Target, the ribonuclease VapC from Pseudomonadota: MKYLLDTNVFREIGKTAPHENVVAWLKGVDDADIAISALTVREVTKGVAKFRARKQDIAQEIERRVAATFDAFVDRILPVDRDVAALWGNLLADSEKHIDDTGIAATARVHGLVLVTRTSAI

Starting design, a 93-residue minibinder: NDDDANTQRVILADDDSLPEPTEVTYTLEELSNAEFYEYPDDEESDANMLLGFFLVFGPHIPGGLDFLREFAPHFGLEIAPEFEERFRRRARQ

Co-folded model of the target and the binder:
Amino acid sequence: MKYLLDTNVFREIGKTAPHENVVAWLKGVDDADIAISALTVREVTKGVAKFRARKQDIAQEIERRVAATFDAFVDRILPVDRDVAALWGNLLADSEKHIDDTGIAATARVHGLVLVTRTSAI
Amino acid sequence: NDDDANTQRVILADDDSLPEPTEVTYTLEELSNAEFYEYPDDEESDANMLLGFFLVFGPHIPGGLDFLREFAPHFGLEIAPEFEERFRRRARQ
């Protein structure tokens, strides 16, 4: 494992016309080197629950696919343990503008991974 | 004091001023104040996230491409052609 993907990268990858640098990065990376945070699991799970609440007819298949994927890649899902939570809390003392992205960044730091993310242009 | 303990390596996958993804090193202070890209809290952005998740990890799950060909149009999305090749490569393994 080398890379921890921020949730905002998944939101870009899934666009019809994703940013060319996001595409280029993913093409050059072995997917065996990719990890995600438990915070991304929470966001994916929330998205599925919202589709189920809207009674989308595809929601059951989405739920099955998500569960199968989490089970297949359980070794690539990094927890918010005590060390991550402690660093996350320290980082939030300066700003709470991007709470979850900061937690994913803390996860990358604790596990010695490279954080892959998108930042806003000015 | 340990300056390496105070830094985080970051790949910025969206710098329009550069022709390729860029790795930078942030101090922890810079990281806590980083302007992370925020997507709208709406159905399209949730669908984008799920499609992206399946594009990255889905090639390892049987029938994943057939599912994505149903999933993407359901939300008015298209799969970028270069991502379909990930599934074809995995299916041949």

The site spanned several target surfaces. The binder's first strand paired with the target strand at Val114–Thr117, and its loops ran past Arg118 and His98. Its second and third helices covered a largely hydrophobic face that included Phe10, Val44, Phe51 and Ile62. All structures were computed, and every change in binding was a prediction, not a measurement.

## Trial 1

N48D ranked about the same as the starting design, which remained the running best. In the binder's second helix, aspartate lay against target Arg11, Gly14 and Lys15 just as asparagine had. Despite these basic neighbours, the added negative charge formed no salt bridge.

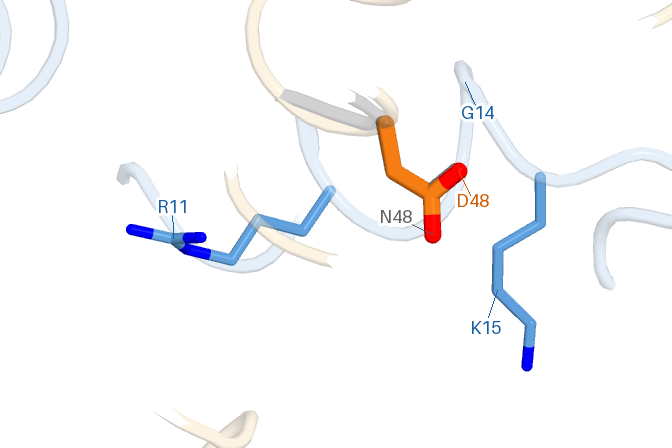
N48D beside target Arg11, Gly14 and Lys15, with the old side chain gray, the new one orange and target residues blue. The close-ups each come from a single predicted structure, whose polar contacts are dashed; the text goes by what most predictions agree on, which may be fewer bonds.

## Trial 2

L50M left the ranking essentially unchanged and was not kept. Leucine in the second helix touched target Val44, Val48 and Phe51, whereas methionine touched Gly47 and Val48. Either nonpolar chain appeared to suit this patch.

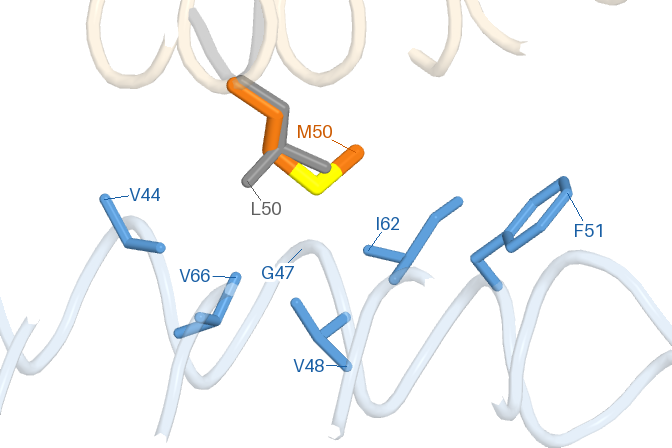
L50M with target Val44, Gly47, Val48 and Phe51.

## Trial 3

I61D ranked level with the running best and was set aside. The loop isoleucine only grazed target Arg65, Ala68, Thr69 and Ala72, and aspartate only grazed Arg65, so little was probably at stake.

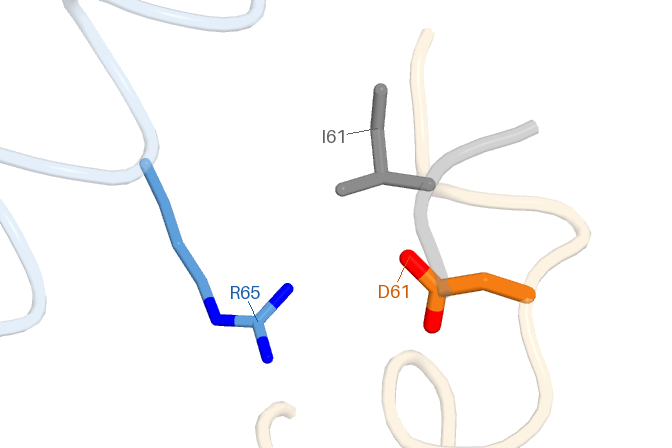
I61D near target Arg65, with the old binder laid onto the new pose.

## Trial 4

N33H/E38Y/Y39R/L50R ranked far worse and was discarded. Binder Tyr39 had hydrogen-bonded to target Glu12 and Arg118. Arginine instead paired with Asp101 but sat close to the like-charged Arg11. Binder Tyr38 lost glutamate's hydrogen bond to target His98, and Arg50 brought charge against the nonpolar Val48 and Phe51. These changes may together have outweighed a new hydrogen bond from binder His33 to target Asp94.

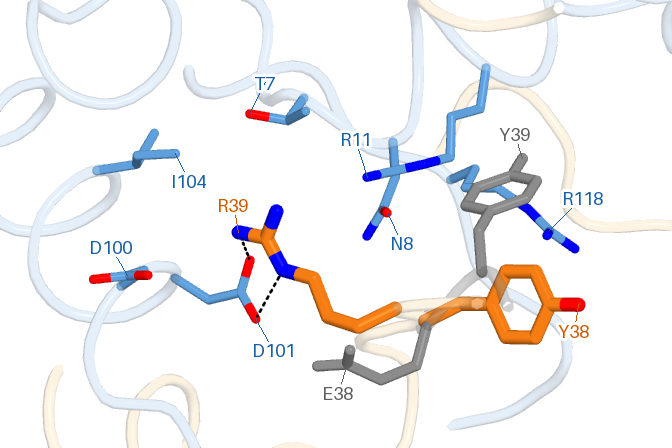
Y39R and E38Y with target Asn8, Arg11, Asp101 and Arg118.

## Trial 5

A5D/Q8W/P19K/F36H ranked worse and was dropped. On the binder's strand, Gln8 had hydrogen-bonded to the backbone of target Arg109 and Leu113, while tryptophan reached toward Leu91 and Ala105. Binder Asp5 lost a backbone hydrogen bond to target Arg109, and His36 gave up phenylalanine's packing against Asp101 and Thr117. Binder position 19 stayed peripheral. No single cause was isolated.

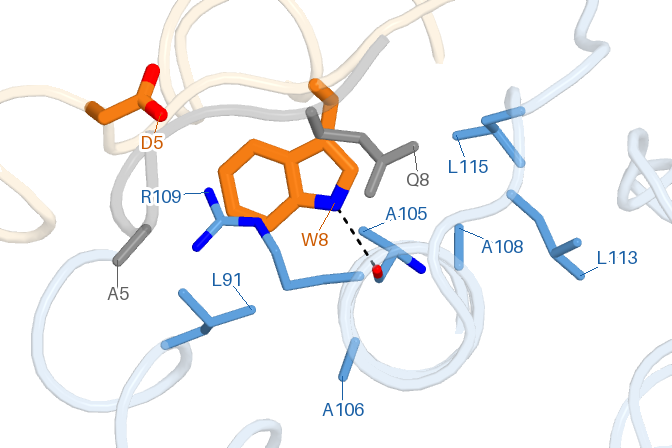
Q8W and A5D with target Leu91, Ala105, Arg109 and Leu113.

## Trial 6

With V10I/D14L/E20Y/Y39L the ranking held steady, and the running best stayed. Binder Leu14 traded aspartate's salt bridge to target Arg118 for packing that included Val9 and Val22. Binder Leu39 lost tyrosine's hydrogen bonds but still touched target Asn8 and Arg11. Contacts at binder positions 10 and 20 were unchanged. New packing may have offset the lost polar bonds.

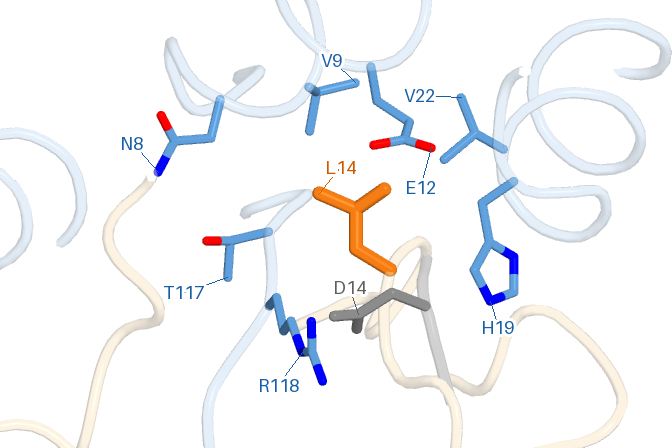
D14L with target Val9, Glu12, Val22 and Arg118.

## Trial 7

D14Y also ranked about the same and was not retained. The loop tyrosine lost the salt bridge to target Arg118, but hydrogen-bonded to the Asn8 backbone and gained packing against Val9, Glu12, Val22 and Thr117. Binder Asp16 took over the pairing with Arg118, which may have compensated.

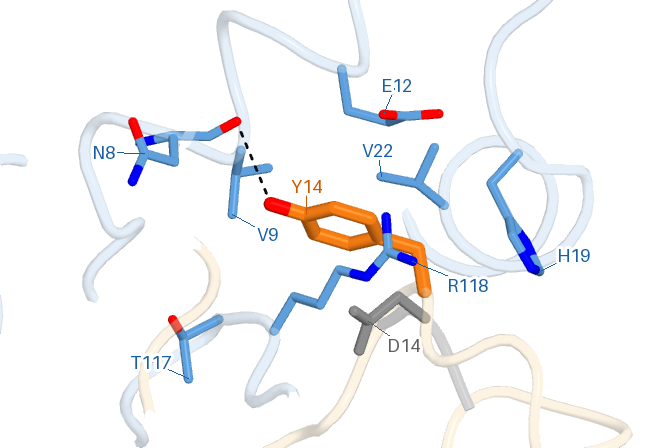
D14Y with target Asn8, Val9, His19, Val22 and Arg118.

## Trial 8

D2P ranked better and became the running best. Neither residue made a lasting contact with the target from the binder's N-terminal loop, so the contacts did not explain the gain. Proline may have limited the loop's flexibility.

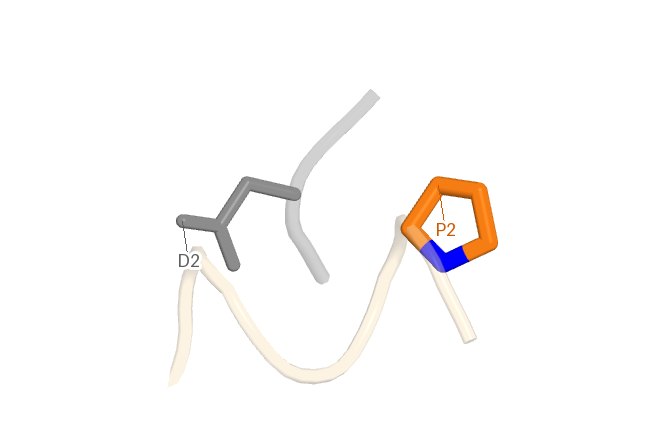
D2P, with no target residue close enough to be drawn.

## Trial 9

A13L/A34F/N48Q/M49L ranked better, and all four replacements were carried forward. Just beyond the binder's strand, Leu13 kept its backbone pairing with target Thr117 and reached a hydrophobic cluster of Val9, Val22, Trp25 and Val116. Binder Phe34 lay against target Thr117 and Thr119, where alanine had touched Ile122. In the second helix, Gln48 and Leu49 kept their predecessors' partners. Added nonpolar burial was a plausible explanation, although no replacement was tested alone.

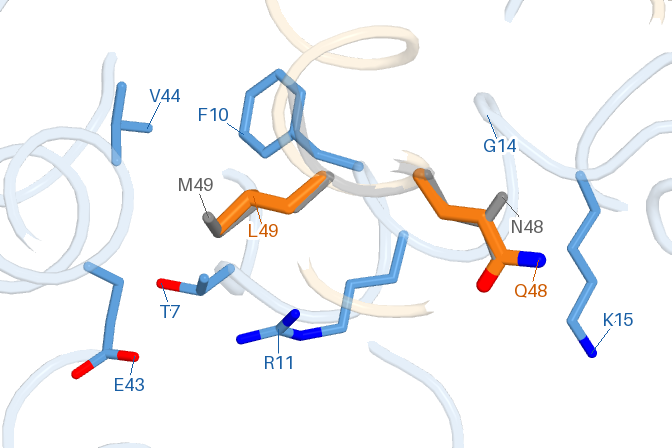
M49L and N48Q with target Thr7, Arg11, Lys15, Glu43 and Val44.

## Trial 10

I11F/E38H/Y39D/L51D ranked far worse than the new running best and was rejected. Binder Phe11 preserved the strand pairing but exchanged target Tyr3 and Val114 for Trp25. Binder His38 lost contact with target His98, and Asp39 replaced tyrosine's hydrogen bonds with a salt bridge to Lys15. Binder Asp51 put a charge where leucine had covered target Gly14. As in trial 4, a large decline accompanied changes at both positions 38 and 39, suggesting that this loop mattered.

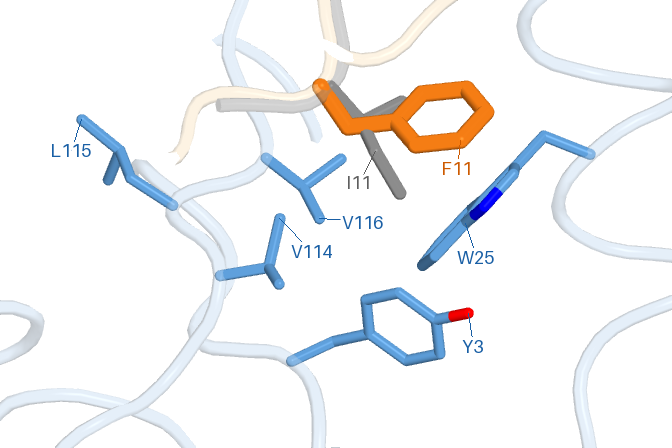
I11F with target Tyr3, Trp25, Val114 and Val116.

## Trial 11

F71M made no real difference to the ranking and was not adopted. Methionine in the binder's third helix covered target Ile58 and Ile62 as phenylalanine had, suggesting that an aromatic ring was not required.

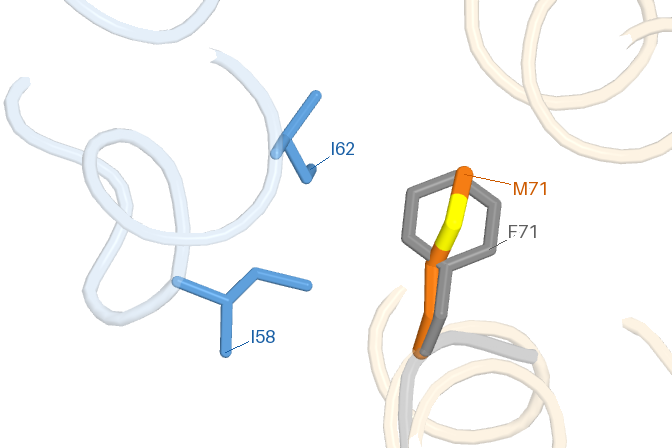
F71M against target Ile58 and Ile62.

## Trial 12

Y39D/D46F/F53L/F83K ranked worse, leaving the running best in place. Binder Asp39 paired with target Lys46 but approached the like-charged Glu43. Binder Phe46 exchanged a salt bridge to target Lys50 for nonpolar packing, and Leu53 touched Phe10 instead of Val44, Thr69 and Phe70. In the fourth helix, Lys83 hydrogen-bonded to the target backbone but lost phenylalanine's packing against Ile13, Val22, Val23 and Leu26. Poorer hydrophobic coverage may have contributed.

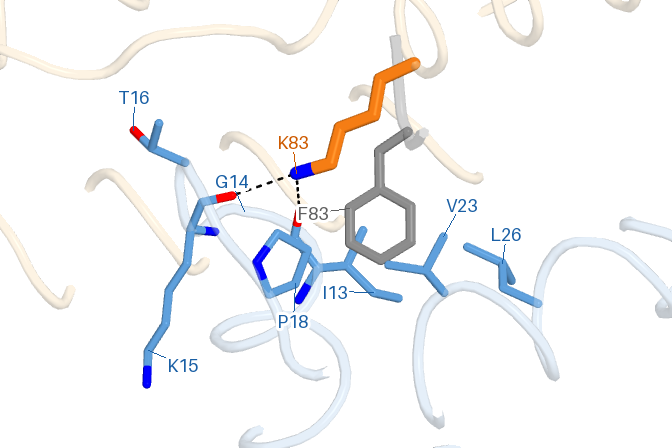
F83K with target Ile13, Lys15, Pro18, Val23 and Leu26.

## Trial 13

F36I/Y37W/F75L/L77A ranked worse and was not kept. Binder Ile36 lost target His98 and Thr117, while Trp37 lost tyrosine's backbone pairing with Arg118 and its packing along Arg118–Ser120. Binder Leu75 retained target Phe51 but not Gln56 or Ile58, and Ala77 gave up only marginal contacts. The combination seemed to thin the interface in separate places.

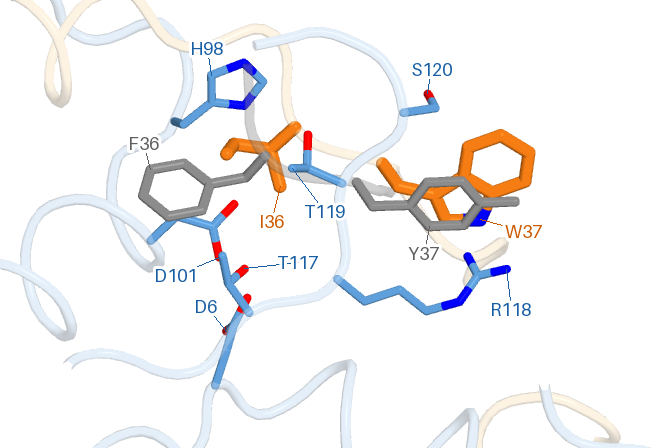
F36I and Y37W with target His98, Asp101 and Thr117–Ser120.

## Trial 14

L28I/F54L/P62H/F83L ranked on a par with the running best, which was retained. Binder Ile28 still touched target Arg109, Leu54 kept Arg65 but lost Val66, and His62 lost a backbone hydrogen bond to Arg65. Binder Leu83 held only target Ile13 from phenylalanine's broad patch. The contacts did not explain why these losses were tolerated.

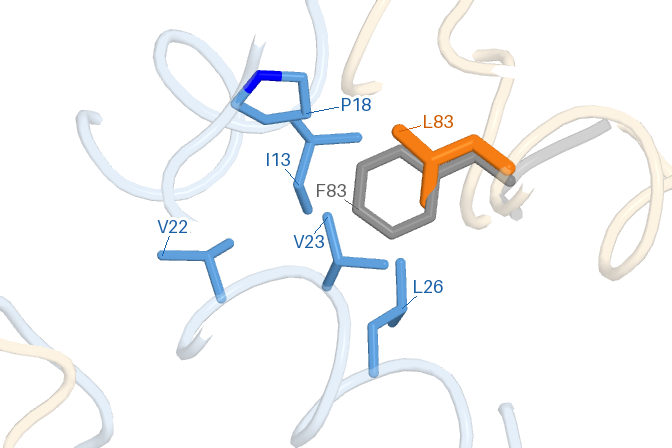
F83L with target Ile13, Pro18, Val22, Val23 and Leu26.

## Trial 15

I11F/Y37S/E43K/F75Y ranked worse and was set aside. Binder Phe11 again lost target Tyr3 and Val114, and Ser37 bonded to Asn8 but left Arg118–Ser120. Binder Lys43 forfeited glutamate's salt bridge to target Arg54 and hydrogen bond to Gln56, although Tyr75 now bonded to Gln56. Both the charge reversal and the lost packing were plausible causes.

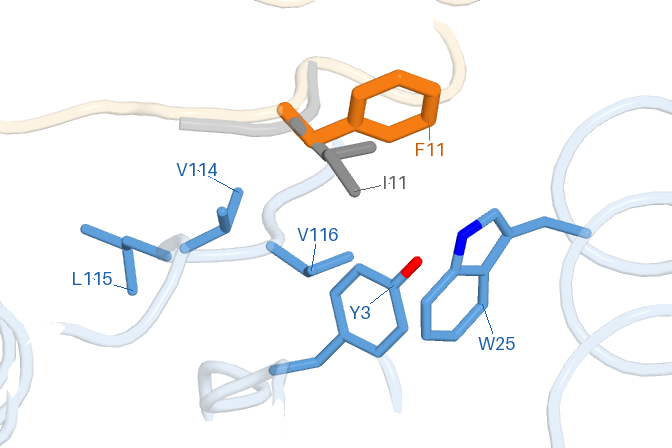
I11F with target Tyr3, Trp25 and Val114–Val116.

## Trial 16

E20Q/L28H/D41G/L55F ranked worse and was discarded. In the binder's first helix, His28 touched target Leu91 instead of Arg109, and nearby Ser32 lost its hydrogen bond to Asp94. Binder Gly41 removed a salt bridge to target Lys50, while positions 20 and 55 kept their contacts. Either polar loss could have contributed.

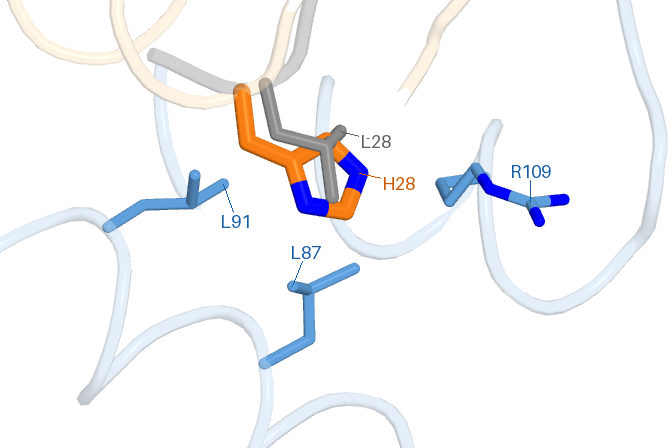
L28H with target Leu87, Leu91 and Arg109.

## Final design

The best design overall came from trial 9 and carried D2P/A13L/A34F/N48Q/M49L. It ranked better than the start, and its interface was predicted with confidence.

Final sequence: NPDDANTQRVILLDDDSLPEPTEVTYTLEELSNFEFYEYPDDEESDAQLLLGFFLVFGPHIPGGLDFLREFAPHFGLEIAPEFEERFRRRARQ

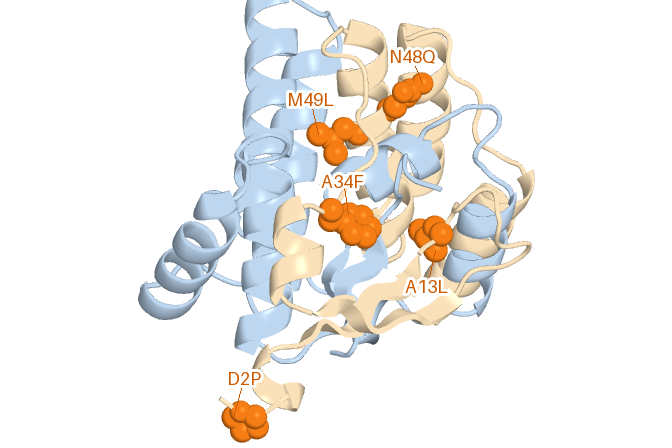
The final complex, with the target pale blue, the binder pale orange and side chains that differ from the start as orange spheres.

The predictions favored a binder strand paired with target Leu115 and Thr117, with isoleucine at binder position 11 and larger hydrophobic residues at 13 and 34. Proline at position 2 helped without steady target contact. The binder's Phe36–Tyr37–Glu38–Tyr39 loop, set against target Asn8, His98 and Arg118, appeared best preserved, though leucine was tolerated at 39. The target's hydrophobic surfaces were matched by nonpolar residues at binder positions 49, 50, 53, 57, 71, 75 and 83, with some latitude at 50, 71 and 83. Binder acids at 41, 43 and 46 complemented target Lys50 and Arg54.

The predictions argued against charge at binder positions 39, 50, 51 and 83, phenylalanine at 11, and removal of those acids. Each of these warnings came from combined replacements, so none was established for a single position.